An asparagine in an exposed loop is the landmark of this site on a low-complexity protein from Methanosarcina. The binder is a nanobody, and both chains are numbered sequentially. All structures and binding outcomes here are computer predictions, not measurements.

Target: MDKEKGCGMFTIKESNLNEGYFEGTNLKGLNLPGAELMEVNLEGTNLKGANLKGANLKGANLEGANLERADLSWAILRGANLEATNLIKANLKKANLKKADLFMANLEGANLKETHFLSFNQFSKVKTLYDAKLDEEFLTLLKGKYPCLFRSLEQQFLEHQNNLLL

Starting nanobody: QVQLQESGGGLVQPGGSLRLSCAASGRISSNDLTSWFRQAPGKEREFVAVAIWSSGKTFYADSVQGRFTVSRDDAKNTVYLQMNSLKPEDTAVYYCAILRLSRKSPAYAYWGQGTQVTVSS

Predicted structure:
Amino acid sequence: MDKEKGCGMFTIKESNLNEGYFEGTNLKGLNLPGAELMEVNLEGTNLKGANLKGANLKGANLEGANLERADLSWAILRGANLEATNLIKANLKKANLKKADLFMANLEGANLKETHFLSFNQFSKVKTLYDAKLDEEFLTLLKGKYPCLFRSLEQQFLEHQNNLLL
Amino acid sequence: QVQLQESGGGLVQPGGSLRLSCAASGRISSNDLTSWFRQAPGKEREFVAVAIWSSGKTFYADSVQGRFTVSRDDAKNTVYLQMNSLKPEDTAVYYCAILRLSRKSPAYAYWGQGTQVTVSS
């Protein structure tokens, strides 16, 4: 019986750490506040440090994109595919995440204060919430239900290795 | 599918002006974004400017805001970057890019080969 979803999951699908390897996908630092990007396909795109504040990304495909340190504050991400997205230290303050798919998304250090979502269960299968910033009520609930998501990825890996020895 | 060629670079003294051109072959969709990036020696490529022609909105890097202006001539299928009040720190190879957005295919950027801008006394 799976009691701690997201923990101990070591899959071949990893968050995108693309630092601009492919020229056509390298949009690092792109400045598009308020842009209308509804349902666009940004799969695998390097958007590290991009300014997408207030952008309309409703239903967009961001699977595997690199959004490390991107500004997504106030962004509309309703129904967006954020599977395996690198959101390390991304600013998602006041973003709308209702119905977003966060499976294996890396939210380490992300600012999730005042985000809108349907239930905290949306975060149950993220890769990590280590050092993420959340409203206190939701932080307490998530730590209570999914405590492993708040351990570092190194700690989770070491725990996985120890379990394999049992 | 889209080929881009920049021109108009050169040597200029601080405080001077240059206008870069980016001639495009192939069709430019109204949903494409036109962007300028630059790369100084030993540094990563950095954003300079972007235009969203469907809405008429333009955005600039803080370091160039108020000095650089993007425009285009649809009849010539050409995008321009007007650079005023140039500083030594603007020295770089300048690249234009067309960012093609689609609901079906992943986003893709077509890049020019670059034109050198050198600002020195």

That asparagine, target Asn41, hydrogen-bonds to the nanobody's CDR3 backbone, while target Leu32 meets hydrophobic residues from CDR1 and CDR2. Substitutions are always in the nanobody and are judged against the parent sequence, the best design so far.

## Trial 1

Problem: Is p.Lys104Thr in CDR3 a good or bad idea for predicted binding?

Solution: Neither; predicted binding holds steady. Lysine and threonine both hydrogen-bond to target Asn41 through their backbone, so the long, charged side chain seems dispensable. The parent sequence stays.

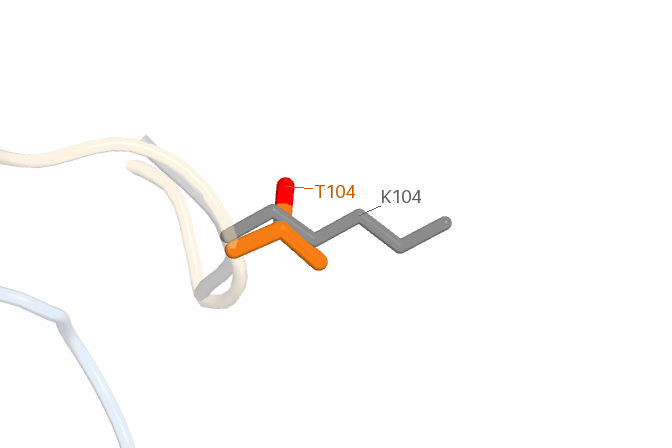
The p.Lys104Thr site has no target residue near enough to draw; close-ups show old side chains in gray, new ones in orange and target residues in blue. Each close-up shows one of several predicted models, with close polar atoms joined by dashes; the text goes by what most predictions agree on, which may be fewer bonds.

## Trial 2

Problem: Label p.Pro106Glu in CDR3 as a predicted gain, loss or neutral change.

Solution: A large predicted loss. Proline rests against target Asn41, whereas the glutamate variant cannot be placed reliably on the target. Proline's ring restricts the backbone and may hold this loop in shape. The substitution is dropped.

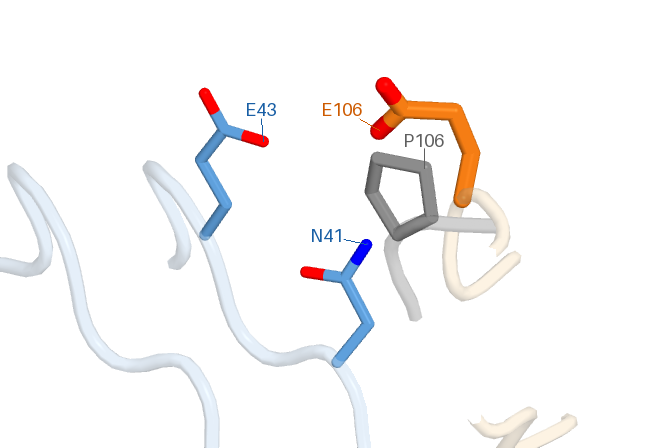
The p.Pro106Glu variant is overlaid on the parent's pose beside target Asn41 and Glu43.

## Trial 3

Problem: Is p.Ser55Gln in CDR2 predicted to strengthen or weaken binding?

Solution: It is predicted to strengthen it. Serine makes no lasting contact, but glutamine lies against target Glu36 and hydrogen-bonds to its backbone, probably because its amide reaches farther. Nanobody Lys57 also gains a hydrogen bond to the target's Gly34 backbone, and Phe59 now meets target Leu32. This variant becomes the parent sequence.

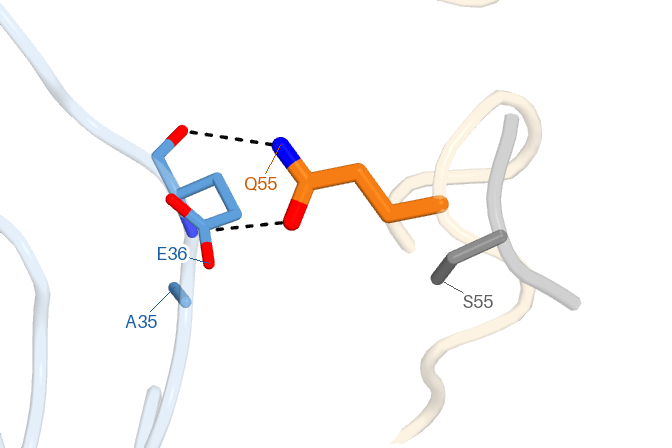
The p.Ser55Gln substitution is shown with target Ala35 and Glu36.

## Trial 4

Problem: Are p.Ile52Val and p.Phe59Leu, both in CDR2, a good or bad idea in the model?

Solution: A bad idea; predicted binding drops sharply. Val52 only grazes target Leu32, where isoleucine fits snugly. Leu59 keeps target Leu32 and Pro33 but loses phenylalanine's contact with Asn31, although nanobody Lys57 gains a bond to the Pro33 backbone. Smaller side chains probably underfill this patch, but neither can be blamed alone. Both are dropped.

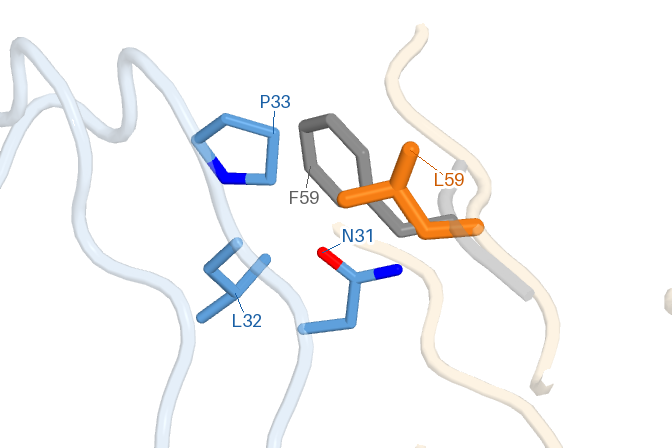
The p.Phe59Leu substitution is shown with target Asn31, Leu32 and Pro33.

## Trial 5

Problem: Do p.Leu99Ile and p.Lys104Thr in CDR3 amount to a predicted gain, loss or neutral change?

Solution: A large predicted gain. Leu99 touches target Thr25 and Leu27, while Ile99 retains only Leu27; Thr104 keeps the backbone bond to target Asn41. These contacts do not explain the improvement. Since p.Lys104Thr alone is neutral in the earlier background, isoleucine is the likelier contributor, perhaps because its branching near the backbone steadies the loop's base. Both enter the parent sequence.

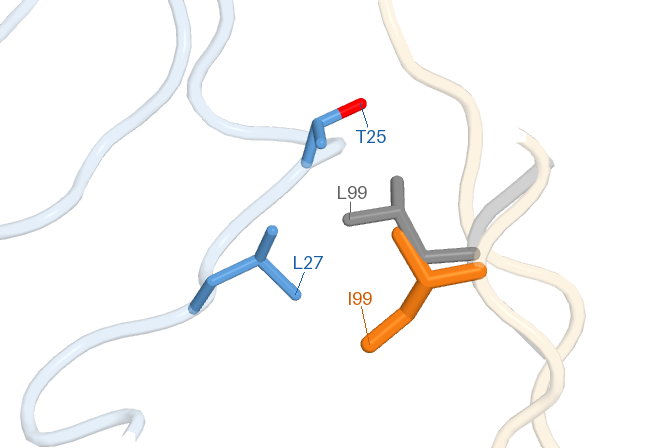
The p.Leu99Ile substitution is shown with target Thr25 and Leu27.

## Trial 6

Problem: Should p.Tyr108Gln in CDR3 strengthen or weaken modelled binding?

Solution: Neither; modelled binding stays about the same. Both residues merely brush target Thr25, suggesting that the aromatic ring contributes little. Framework Arg45 gains a hydrogen bond to the target's Asn26 backbone without evident benefit. The parent sequence is retained.

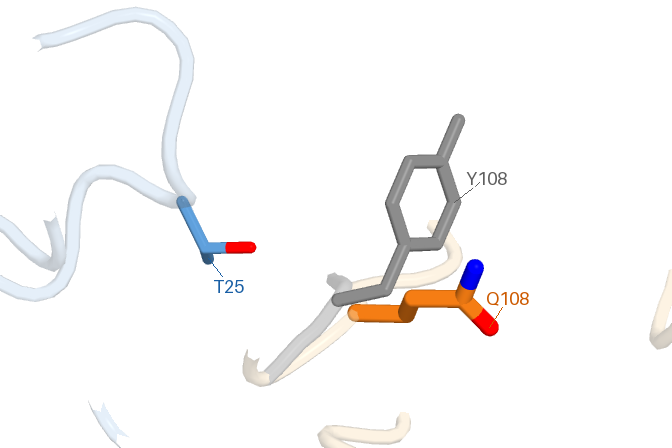
The p.Tyr108Gln substitution is shown with target Thr25.

## Trial 7

Problem: Is combining p.Ser102Gln and p.Ala107Gly in CDR3 a good or bad idea for predicted binding?

Solution: A bad idea; predicted affinity falls steeply. Both positions keep their backbone-to-backbone bonds with target Asn41, and nanobody Ser105 adds a backbone bond to it, but Pro106 loses its contact there. Glutamine's bulk or glycine's flexibility may disturb the loop's fit. Neither is kept.

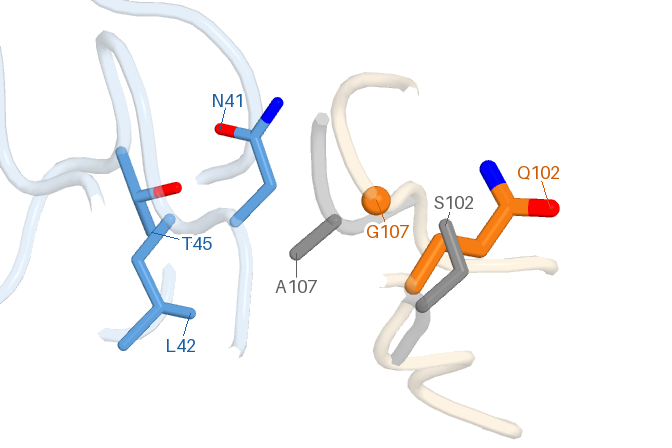
The p.Ser102Gln and p.Ala107Gly substitutions are shown with target Asn41, Leu42 and Thr45.

## Trial 8

Problem: Classify p.Leu33Trp in CDR1 with p.Ser102Leu in CDR3 as a predicted gain, loss or neutral change.

Solution: A large predicted loss. In the parent sequence, Leu33 sits against target Leu32 and Ser102 pairs with the target's Asn41 backbone. The variant has no dependable binding arrangement. Either larger side chain could crowd its site, and both are discarded.

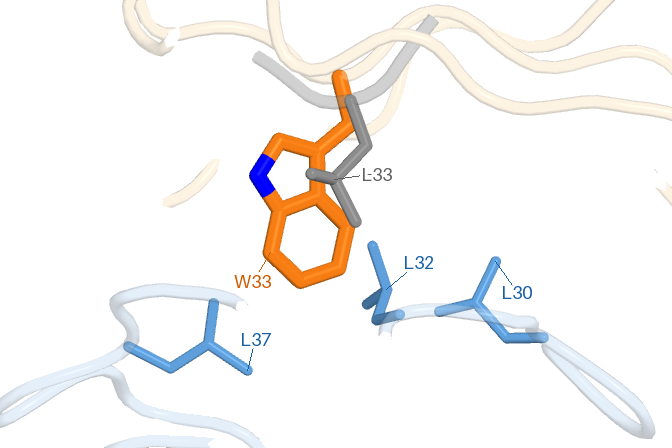
The p.Leu33Trp substitution is shown with target Leu30, Leu32 and Leu37.

## Trial 9

Problem: Are p.Thr34Ser in CDR1 and p.Ser105Ala in CDR3 predicted to strengthen or weaken binding?

Solution: Neither; predicted binding is about level. Position 34 has no persistent target contact with either residue, and position 105 only skims target Asn41, with or without its hydroxyl. These small trims seem to remove nothing essential. The parent sequence stands.

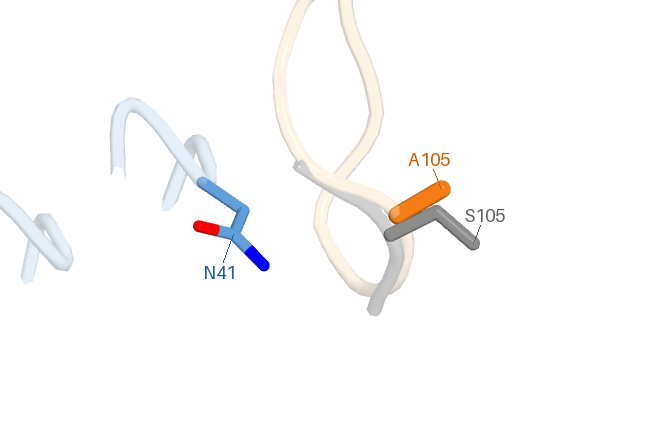
The p.Ser105Ala substitution is shown with target Asn41.

## Trial 10

Problem: Good idea or bad idea in the model: p.Phe59Lys in CDR2 with p.Arg103Tyr in CDR3?

Solution: A bad idea; computed binding is much weaker. Lys59 keeps target Asn31 and Pro33 but loses hydrophobic Leu32. Tyr103 lies against target Glu39 and Val40 but, being uncharged, cannot replace arginine's salt bridge to Glu39. Either loss could matter, and a new contact between nanobody Lys57 and target Ala35 does not compensate. The pair is dropped.

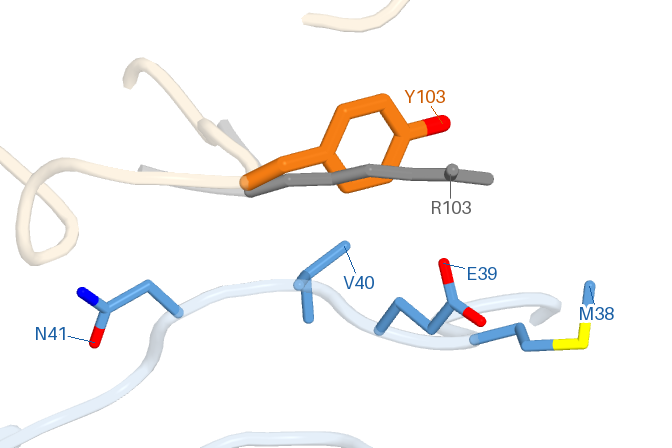
The p.Arg103Tyr substitution is shown with target Met38, Glu39, Val40 and Asn41.

## Trial 11

Problem: Label p.Leu101Glu with p.Ser105Gly, both in CDR3, as a predicted gain, loss or neutral change.

Solution: A large predicted loss. Leu101 lightly touches target Leu37, Val40 and Leu42, and Ser105 skims Asn41; the variant yields no trustworthy complex. A charge beside those hydrophobic residues may be costly, or glycine may loosen the loop. Neither is carried forward.

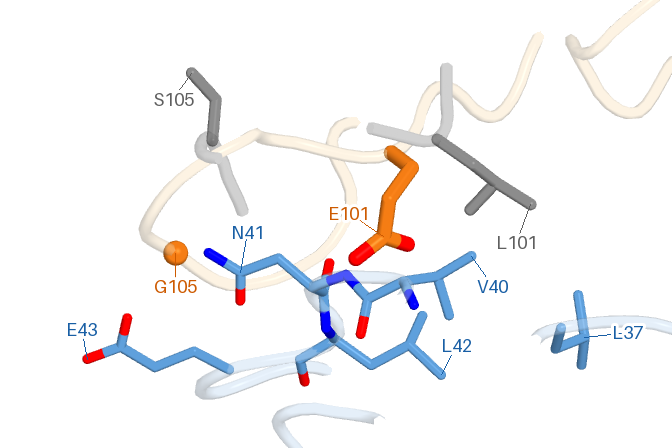
The p.Leu101Glu and p.Ser105Gly variant is overlaid on the parent's pose near target Leu37, Val40, Asn41, Leu42 and Glu43.

## Trial 12

Problem: Is p.Thr34Ser alone, in CDR1, expected to strengthen or weaken binding?

Solution: Neither; expected binding hardly moves. Neither threonine nor serine engages the target steadily, so the missing methyl group appears unimportant. The parent sequence keeps threonine.

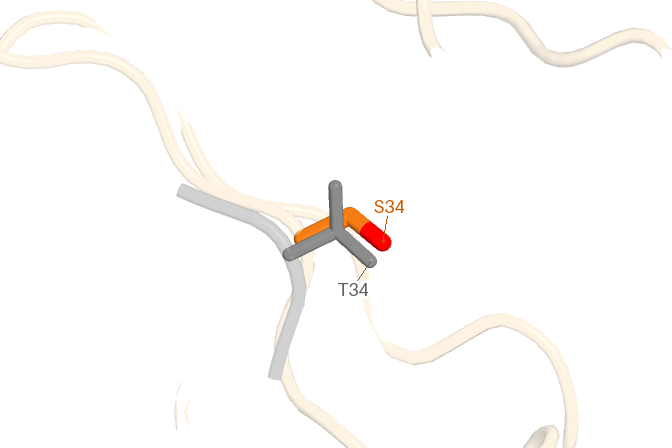
The p.Thr34Ser substitution is shown with no target residue in drawing range.

## Trial 13

Problem: Are p.Gln55Arg in CDR2 and p.Pro106Arg in CDR3 a good or bad idea for predicted binding?

Solution: A bad idea; predicted binding drops. Arg55 still touches target Glu36 but lacks glutamine's bond to its backbone, and the Lys57 bond to target Gly34 and Phe59 contact with target Leu32 disappear. Arg106 meets target Glu43 instead of Asn41. Neither arginine forms a salt bridge, so opposite charge apparently cannot replace the lost fit. Both are dropped.

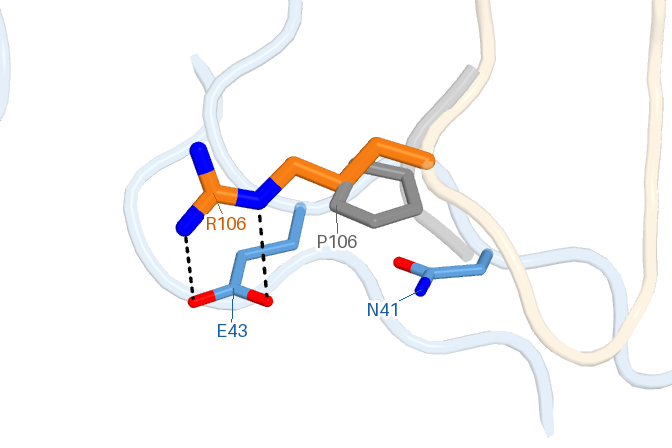
The p.Pro106Arg substitution is shown with target Asn41 and Glu43.

## Trial 14

Problem: Is p.Ser29Phe in CDR1 a predicted gain, loss or neutral change?

Solution: Neutral in the prediction. Neither side chain settles against the target, so the added ring has no partner. Framework Phe47 loses target Gly29, and Tyr60 loses its backbone bond to target Asn31, at little apparent cost. The parent sequence is unchanged.

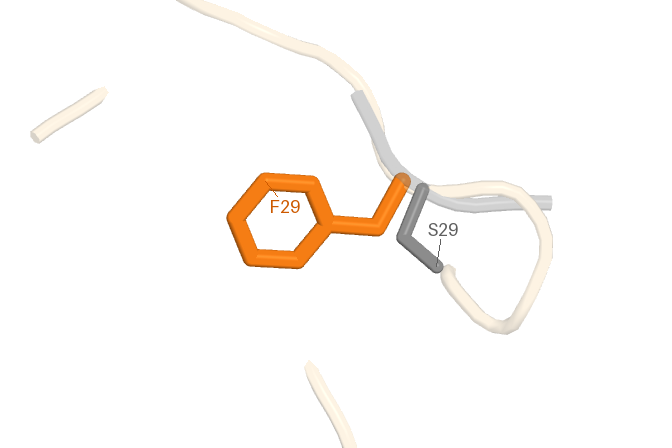
The p.Ser29Phe substitution is shown with no target residue close enough to include.

## Trial 15

Problem: Is p.Thr104Ala in CDR3 predicted to strengthen or weaken binding?

Solution: Neither; predicted binding stays about the same. Threonine's backbone bond to target Asn41 gives way to a glancing contact, suggesting that this particular bond is expendable. Threonine remains.

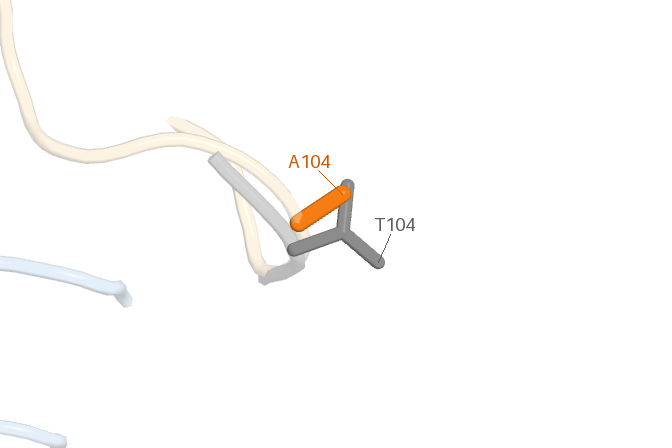
The p.Thr104Ala substitution is shown without target residues, as none lies close enough.

## Trial 16

Problem: Is p.Val50Trp in CDR2 a good or bad idea for modelled binding?

Solution: A bad idea; modelled affinity falls sharply. Valine fits against target Leu30 and Leu32. Tryptophan trades Leu30 for Ala35 and hydrogen-bonds to the target's Asn31 backbone. Nanobody Phe37 gains target Leu30, and Lys57 forms a salt bridge with target Glu36. However, framework Glu44 loses its salt bridge to target Lys28, and Phe47 loses target Gly29 and Leu30. The bulky ring probably shifts the whole interface. Valine stays.

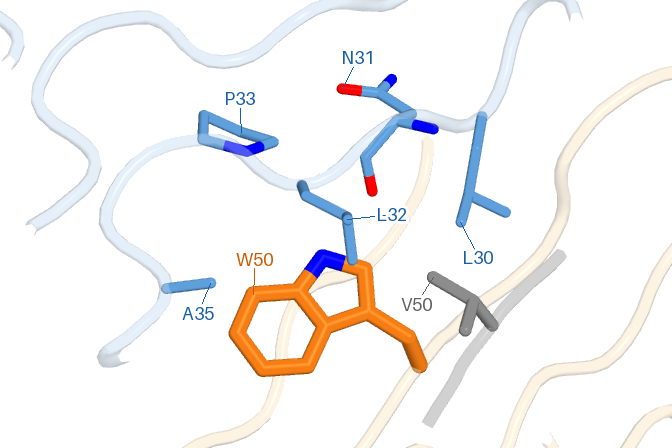
The p.Val50Trp substitution is shown with target Leu30, Asn31, Leu32, Pro33 and Ala35.

## What the target wants

The best design carries p.Ser55Gln, p.Leu99Ile and p.Lys104Thr, and is predicted to bind far better than the starting nanobody.

Final nanobody: QVQLQESGGGLVQPGGSLRLSCAASGRISSNDLTSWFRQAPGKEREFVAVAIWSQGKTFYADSVQGRFTVSRDDAKNTVYLQMNSLKPEDTAVYYCAIIRLSRTSPAYAYWGQGTQVTVSS

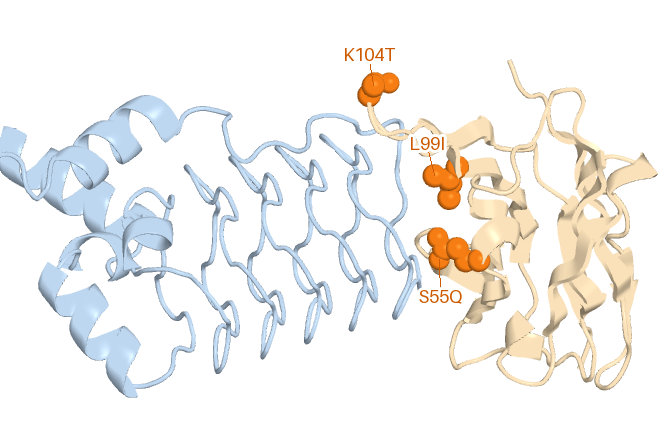
The final complex shows the target in pale blue, the nanobody in pale orange and the substituted side chains as orange spheres.

The predictions favor closely fitted hydrophobic side chains around target Leu32, supplied by nanobody Leu33, Val50, Ile52 and Phe59, with Phe47 alongside and Ile99 against target Leu27. They favor glutamine's long, neutral amide at position 55, reaching the target's Glu36 backbone. Around target Asn41, they favor retaining Ser102, Pro106 and Ala107, with hydrophobic Leu101 nearby. The preferred design also pairs nanobody Arg103 with target Glu39 and nanobody Glu44 with target Lys28.

Nanobody positions 29, 34, 104 and 108 tolerate the substitutions tried, as does position 105 with alanine. The predictions disfavor tryptophan at 50 and glutamate at 106. Less certainly, because these changes come in pairs, they argue against shrinking or overfilling the hydrophobic patch, enlarging Ser102, charging position 101, removing the charge at 103 or adding glycine to CDR3.